# Antibody Fv variants against a NadR/Ttd14 AAA domain-containing protein

The target is a NadR/Ttd14 AAA domain-containing protein from Chloroflexota.

Target sequence: MRPRKPVKQAQQEKCPLIAVVGPCAAGKSLLVQALRARGYNAREVAQEHSYVPTMWQRVTHPDLLIYLDVSWQVACRRRPTDAGANWWAELSRRLRHARRHAHLYIHTDGLTPQEVLDRTLDFLKETIP

Starting Fv, numbered sequentially along each chain: VH: EVQLVQSGAEVKKPGESLKISCKGSGYTFTSYEIGWVRQMPGKGLEWMGDIDPGDSITYYSEKFKVQVTISADKSISTAYLQWSSLKASDTAMYYCAREFVGAFGSPEYWGQGTLVTVSS VL: DIVMTQTPLSLSVTPGQPASISCRSSQSRLAKYWDPFAHWYLQKPGQSPQLLIYETSKRLEGVPDRFSGSGSGTDFTLKISRVEAEDVGVYYCMQQLRPTSTFGQGTKVEIK

Co-folded model of the target and the binder:
């Protein structure tokens, strides 16, 4: 089912598309939600679930790519799971292309969602006029 | 046991073509990138590029982008480094290396090296 | 491509003394917006390079605890708390930043 088209979306031709990728539990949804609330054209891309390493690029063709990283140990504390280190390695492999092309990379292990947002906003202010 | 076994030493003349190989074993070949590293005589390490054998996506150092071709044949677990026209300045040791799982391009397993000598 | 600059390029150390090697990345803008890692390799005479430290501070299994790595942003350091004869060789830092990788020039460590 297609989501409804926003009323003003066609009038924002200069609004850069921001893709947010990263492993599960890295805080992608929280960041995208906060950015969209501030008028940014941000999307979460589930690259960690795709065997196509370039899916993030093919699906969104974004102007900016933000990579949120997290260690396996911290991810397990944020979202307890029975998945082992081998599964985590496979997620990392699926994300390798996005990681190499990210314009912003944030390792979130020691950061609050607000600190992640603050770093992202600083980057966007310097990158989007 | 993870192993990267490279093809033997080569002695070539300028203008000749060359394709050297790196065969991986002891792991799932298509799950890891293979990088190529040049070391000129008496000099340091230079990253040339790498390939994901699963989808053939390659990245090149800007210095090497038009000078070599990196490829892989996943059916025989082998990566390749190839020149269409060798120069004397291509004389060097060439290593292949497999990236460490979960690290940003951190080669952990290295081949033994292939010495390429290009002289008239 | 980024440039990784190592200092010193050569180091002569009395056995049992500490050694320190610095590595600096040319990509200060990316370092501001990245939490970049540096990796450290040792190439002993006549051998292929070997990984010592990955992701700035993590020792590879089997690497002695006299090796430690630290740093952030553009500045990274490898320390050897007590140099032994087997530590002789050339040390390289390495970094992958968008989408390519770069080694430093190398630091040759010798025993006095």
């Amino acid at each position: 089912m297609r989501p409804r088209k926003p009323v003003k979306q066609a009038q924002q031709e200069k609004c850069p598309l921001i893709a947010v990728v990263g492993p599960c539990a890295a805080g992608k949804s929280l960041l995208v939600q906060a950015l969209r609330a501030r008028g940014y054209n941000a999307r979460e891309v589930a690259q960690e679930h795709s065997y196509v390493p370039t899916m993030w690029q093919r699906v969104t063709h974004p102007d900016l790519l933000i990579y949120l990283d997290v260690s396996w140990q911290v991810a397990c504390r944020r979202r307890p799971t029975d998945a082992g280190a081998n599964w985590w390695a496979e997620l990392s492999r699926r994300l390798r292309h996005a990681r190499r092309h990210a314009h912003l990379y944030i390792h979130t292990d020691g950061l609050t969602p607000q600190e992640v947002l603050d770093r992202t906003l600083d980057f966007l202010k310097e990158t989007i006029p | 046991e993870v192993q990267l076994v490279q093809s033997g030493a080569e002695v070539k003349k300028p203008g000749e073509s060359l394709k050297i190989s790196c065969k991986g074993s002891g792991y799932t070949f298509t799950s890891y990138e293979i990088g190529w590293v040049r070391q000129m005589p008496g000099k340091g390490l230079e990253w040339m590029g790498d390939i994901d054998p699963g989808d053939s996506i390659t990245y090149y150092s800007e210095k090497f982008k038009v000078q070599v071709t990196i490829s892989a044949d996943k059916s025989i677990s082998t990566a390749y480094l190839q020149w269409s026209s060798l120069k004397a300045s291509d004389t060097a040791m060439y290593y292949c290396a497999r990236e460490f799982v979960g690290a940003f391009g951190s080669p952990e397993y290295w081949g033994q090296g292939t010495l390429v000598t290009v002289s008239s | 491509d980024i440039v990784m600059t190592q200092t010193p390029l050569s180091l002569s150390v009395t056995p049992g003394q500490p050694a320190s090697i610095s590595c600096r990345s040319s990509q200060s803008r990316l370092a501001k917006y990245w939490d970049p890692f540096a990796h450290w390799y040792l190439q002993k005479p006549g051998q292929s390079p070997q990984l010592l430290i990955y992701e700035t501070s993590k020792r590879l299994e089997g690497v002695p605890d006299r090796f430690s790595g630290s740093g952030s942003g553009t500045d990274f350091t490898l320390k050897i708390s007590r140099v032994e004869a087997e530590d002789v060789g050339v040390y390289y830092c390495m970094q992958q930043l968008r989408p390519t990788s770069t080694f430093g020039q190398g630091t040759k460590v010798e025993i006095k």

All structures and effects on binding described here are computed predictions, not laboratory measurements.

## Step 1: light Pro99Thr

Should the binder carry light Pro99Thr, its predicted affinity rises far above that of the starting design, the initial reference. In CDR-L3, proline makes a backbone hydrogen bond to target Arg100. Threonine keeps the bond and also rests against that arginine.

Elsewhere, heavy Glu99 gains a salt bridge to target Arg96 and light Trp34 meets target Arg99, while light Arg98 no longer leans on target Ala102. Removing the rigid proline ring may let the interface settle more closely. This variant becomes the reference.

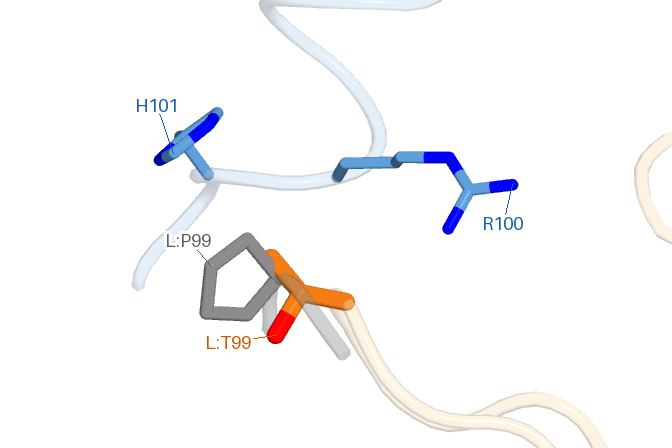
Light Pro99Thr beside target Arg100 and His101, with the old side chain gray, the new one orange and target residues blue. Here and below, any dashes link polar atoms that lie close in one sampled model; the text follows the consensus of the predictions, so the two can differ.

## Step 2: heavy Phe104Asn

In silico, the heavy Phe104Asn variant's affinity is on par with the reference. The CDR-H3 phenylalanine lies against target Arg96 and Arg99, whereas asparagine hydrogen-bonds to target Tyr105. Heavy Ile57 also gains contact with target Pro53. These additions may offset the loss of the ring. The mutation is not kept.

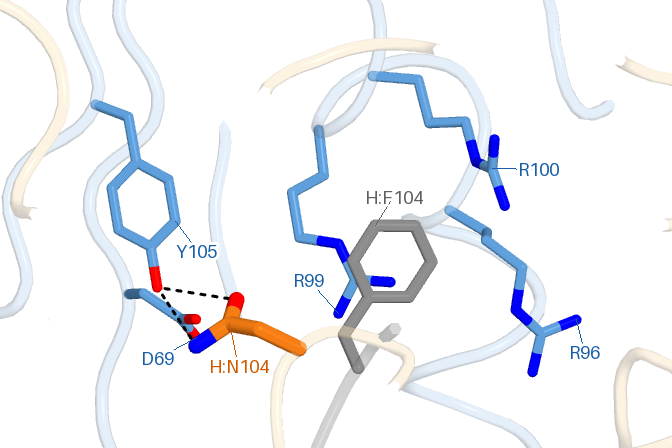
Heavy Phe104Asn with target Arg96, Arg99 and Tyr105.

## Step 3: light Arg29Glu

The light Arg29Glu variant is predicted to associate with the target more readily than the reference. Neither residue at this CDR-L1 position holds a lasting contact with the target, so contacts do not explain the gain. One possibility is that exchanging a positive charge for a negative one suits the arginine-rich site at long range. The mutation is carried forward.

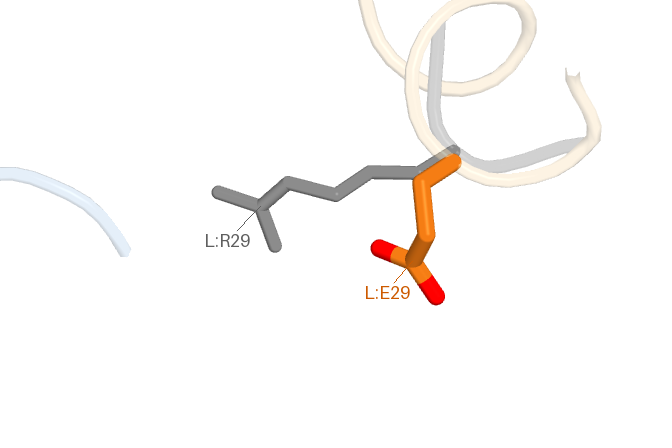
Light Arg29Glu, with no target residue near enough to be drawn.

## Step 4: light Arg98Ser

Light Arg98Ser makes the modelled binding far weaker. The CDR-L3 arginine hydrogen-bonds to the backbone of target Ala102. Serine bonds to the backbone of target Arg100 instead, and light Trp34 loses contact with that residue. Arginine's reach and charged tip probably suit the backbone carbonyls where the target helix ends, a role that a short hydroxyl side chain fills poorly. The reference stands.

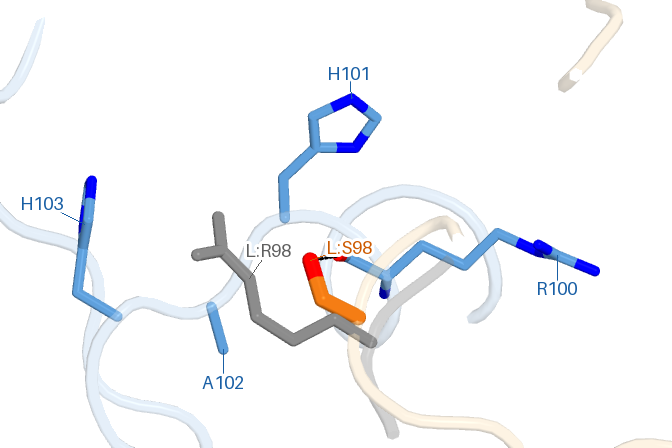
Light Arg98Ser with target Arg100, His101, Ala102 and His103.

## Step 5: heavy Phe104Tyr

If heavy Phe104Tyr is introduced, binding is expected to stay about the same. Tyrosine preserves the contact with target Arg99, settles against target Ser92, and hydrogen-bonds to target Tyr67 and the Ser92 backbone. A hydroxyl must shed water to form such bonds, which may cancel their benefit. Phenylalanine is retained.

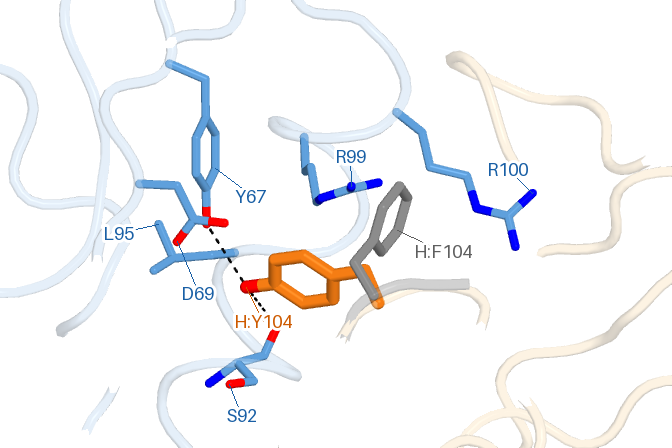
Heavy Phe104Tyr with target Tyr67, Ser92 and Arg99.

## Step 6: heavy Ser31Gln, light Arg98Leu and light Thr99Asp

With heavy Ser31Gln, light Arg98Leu and light Thr99Asp in place, the Fv is predicted to bind far worse. Heavy Gln31, in CDR-H1, keeps serine's backbone hydrogen bond to target Arg96. Light Leu98 loses the bond to target Ala102 and only grazes that residue and target Arg100. Light Asp99 merely brushes target Arg100, where threonine sits closely, and light Trp34 parts from target Ala102.

The CDR-L3 losses are the likelier cause, consistent with step 4, but the individual effects cannot be separated. None of the mutations is kept.

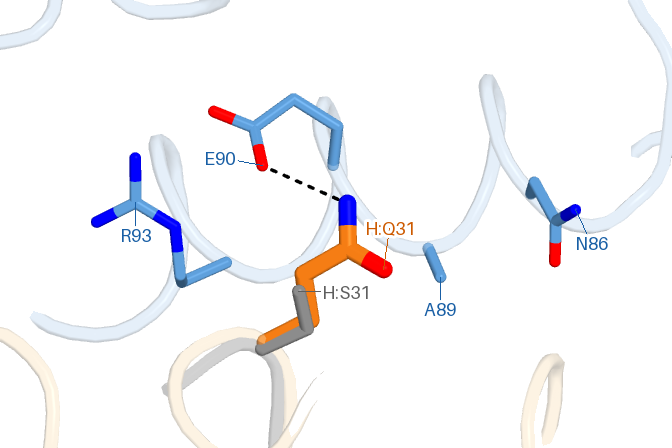
Heavy Ser31Gln with target Asn86, Ala89, Glu90 and Arg93.

## Step 7: heavy Ser31Leu, Tyr32Phe and Glu33Ala

Should the heavy chain carry Ser31Leu, Tyr32Phe and Glu33Ala, predicted affinity rises. Heavy Leu31 retains the backbone bond to target Arg96 and adds contact with target Ala89, Glu90 and Arg93. Heavy Phe32 sits against target Ala89, which tyrosine only skims. Heavy Ala33 still touches target Arg96 but gives up glutamate's salt bridge to target Arg100.

A closer nonpolar fit between CDR-H1 and the helix may outweigh the lost charge pair, although no single mutation can be credited. All three enter the reference.

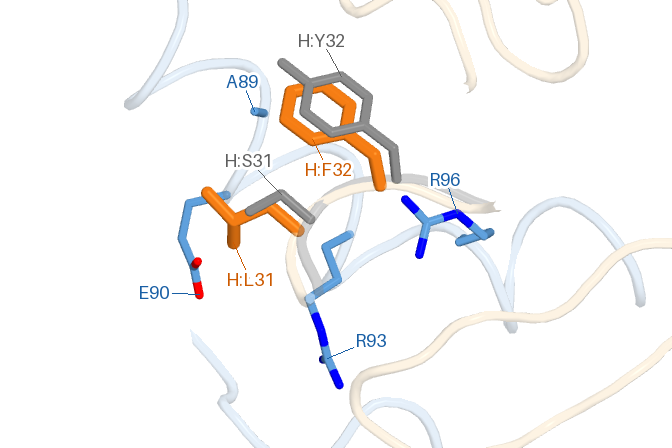
Heavy Ser31Leu and Tyr32Phe with target Ala89, Glu90, Arg93 and Arg96.

## Step 8: light Tyr33Trp

The light Tyr33Trp variant's computed affinity is level with the reference. Both CDR-L1 residues lie against target Leu104 and Phe123 and pair backbone to backbone with target Tyr105. Tryptophan trades the hydrogen bond to target Glu126 for surface contact with that residue and target Asp122, apparently an even exchange. Light Trp34 also loses contact with target Ala102. Tyrosine stays.

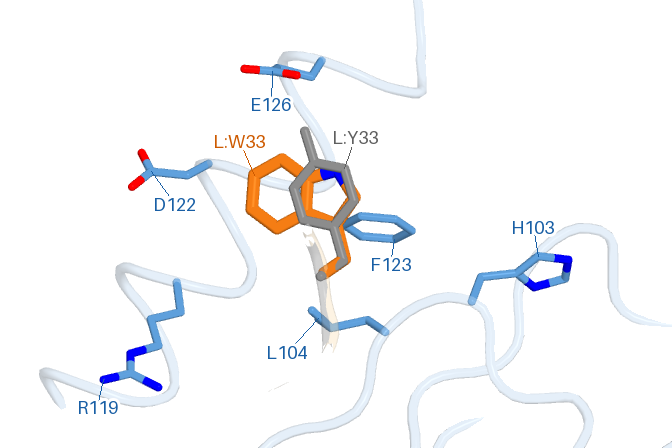
Light Tyr33Trp with target Leu104, Asp122, Phe123 and Glu126.

## Step 9: heavy Phe104Asp

The heavy Phe104Asp variant is predicted to associate about as readily as the reference. Ring contacts with target Ser92, Arg96 and Arg99 give way to salt bridges with the same arginines. The charges are complementary, but the cost of desolvating them and losing the ring may absorb the gain. The reference is unchanged.

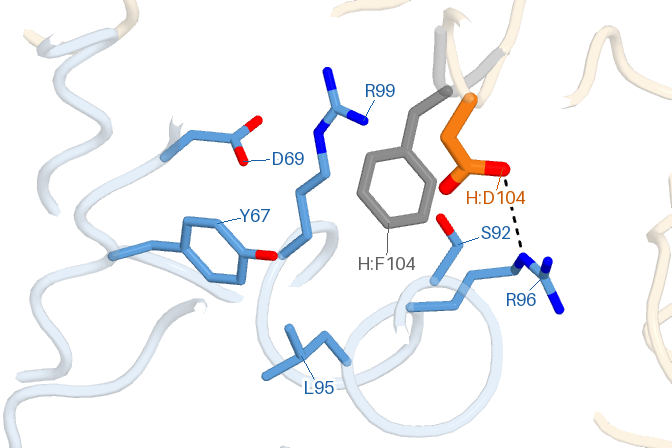
Heavy Phe104Asp with target Ser92, Arg96 and Arg99.

## Step 10: heavy Phe104Tyr, light Phe37Arg and light Arg98His

Together, heavy Phe104Tyr, light Phe37Arg and light Arg98His make the modelled binding weaker. Heavy Tyr104 adds a hydrogen bond to target Ser92 but leaves target Arg96. Light Arg37, in CDR-L1, keeps phenylalanine's contact with target His107 and also hydrogen-bonds to it. Light His98 bonds to the backbone of target Ala102 alone, whereas arginine also reaches that of target His101. Light Thr99 gains a backbone bond to target Arg100, and light Asp35 loses contact with target Ile106.

Because heavy Phe104Tyr is neutral alone in step 5, the light mutations are the likelier cause, though neither is isolated. The set is not kept.

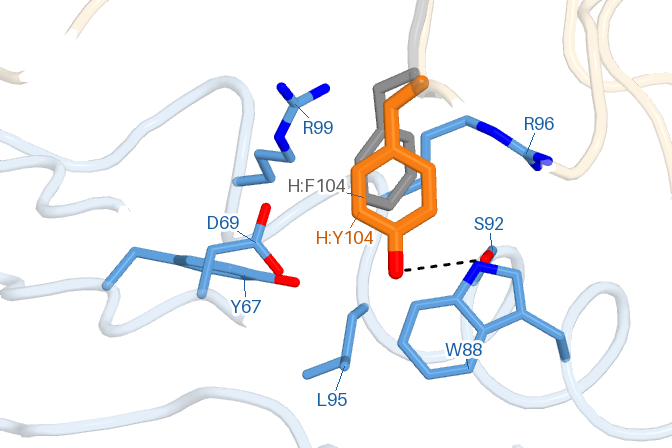
Heavy Phe104Tyr with target Trp88, Ser92, Arg96 and Arg99.

## Step 11: heavy Gly102Phe

If heavy Gly102Phe is introduced, predicted binding stays about the same. The CDR-H3 glycine scarcely reaches target Trp72, while phenylalanine nestles against target Trp72, Ala85 and Trp88. However, neighbouring heavy Val101 loses its contact with target Trp72 and its backbone bond to target Trp88. The ring seems to displace about as much as it adds, and glycine remains.

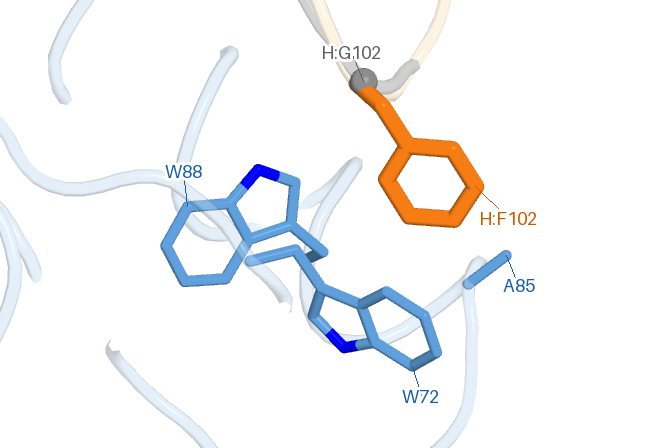
Heavy Gly102Phe with target Trp72, Ala85 and Trp88.

## Step 12: light Glu55His

With light Glu55His in place, the Fv is expected to bind about as well as the reference. The CDR-L2 glutamate makes only glancing contact with target Ser71 and His107, and histidine just brushes the latter. The position appears too peripheral for its charge to matter much. The mutation is not kept.

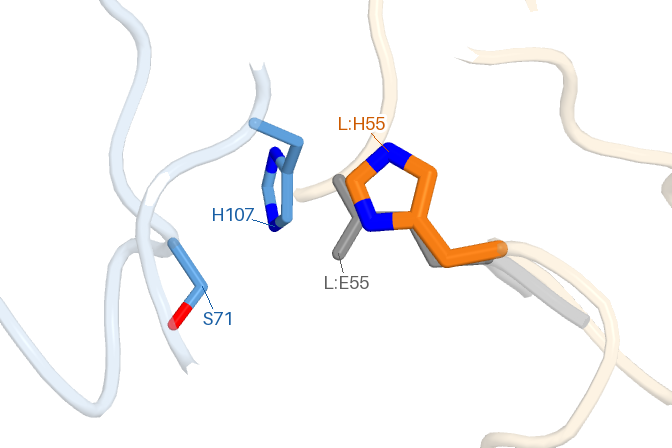
Light Glu55His with target Ser71 and His107.

## Step 13: light Glu55Met

Should the binder carry light Glu55Met, its predicted affinity holds steady. Methionine lies against target His107 more fully than glutamate does, but a flexible side chain at the rim probably contributes little. Glutamate stays.

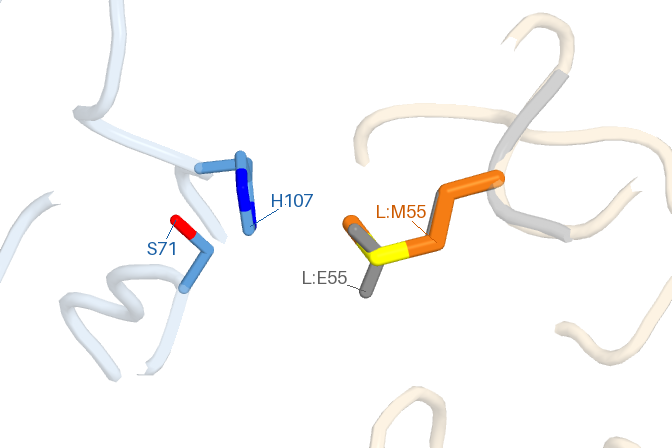
Light Glu55Met with target Ser71 and His107.

## Step 14: heavy Asp52Trp

In silico, the heavy Asp52Trp variant's affinity declines relative to the reference. The CDR-H2 aspartate forms a salt bridge with target Arg96, whereas tryptophan rests against target Arg96 and Arg100. Heavy Ala33 loses contact with target Arg96, as does light Thr99 with target Arg100. The indole likely crowds the site while removing a useful charge. The mutation is not kept.

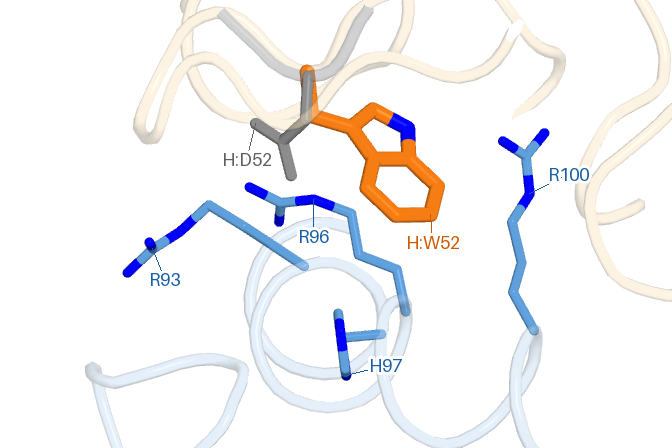
Heavy Asp52Trp with target Arg93, Arg96, His97 and Arg100.

## Final design

The best design is the step 7 variant, combining heavy Ser31Leu, Tyr32Phe and Glu33Ala with light Arg29Glu and Pro99Thr. It is predicted to bind far better than the start, and its interface is modelled with confidence.

Final sequence: VH: EVQLVQSGAEVKKPGESLKISCKGSGYTFTLFAIGWVRQMPGKGLEWMGDIDPGDSITYYSEKFKVQVTISADKSISTAYLQWSSLKASDTAMYYCAREFVGAFGSPEYWGQGTLVTVSS VL: DIVMTQTPLSLSVTPGQPASISCRSSQSELAKYWDPFAHWYLQKPGQSPQLLIYETSKRLEGVPDRFSGSGSGTDFTLKISRVEAEDVGVYYCMQQLRTTSTFGQGTKVEIK

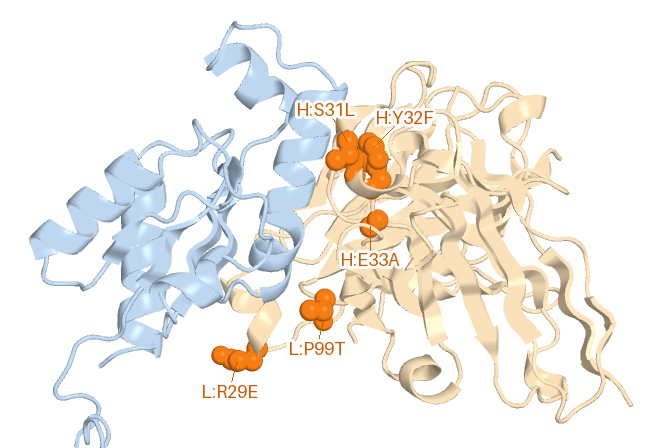
The final complex, with the target pale blue, the binder pale orange and side chains that differ from the start as orange spheres.

## What the target wants from a binder

Along the target's arginine-rich helix, the predictions favor acidic partners flanked by nonpolar surface. Heavy Asp52 and Glu99 pair with target Arg96, and heavy Asp50 with target Arg100. Heavy Leu31, Phe32 and Ala33 are favored as a set, and heavy Val101 meets target Trp72 and Trp88.

At the helix's end, the predictions favor arginine at light 98 for bonding to the target backbone, and threonine over proline at light 99. Away from direct contact, they prefer glutamate to arginine at light 29. The aromatic light Tyr33, Trp34 and Phe37, with light Asp35, cover the target strand from Leu104 to His107, although only position 33 is varied alone.

Heavy 104 tolerates aromatic, amide and acidic side chains, and the alternatives tried at heavy 102, light 33 and light 55 bring no predicted gain, even when they add contacts. The predictions argue against shortening light Arg98, loosening CDR-L3's hold on the helix end, or replacing heavy Asp52 with a bulky aromatic.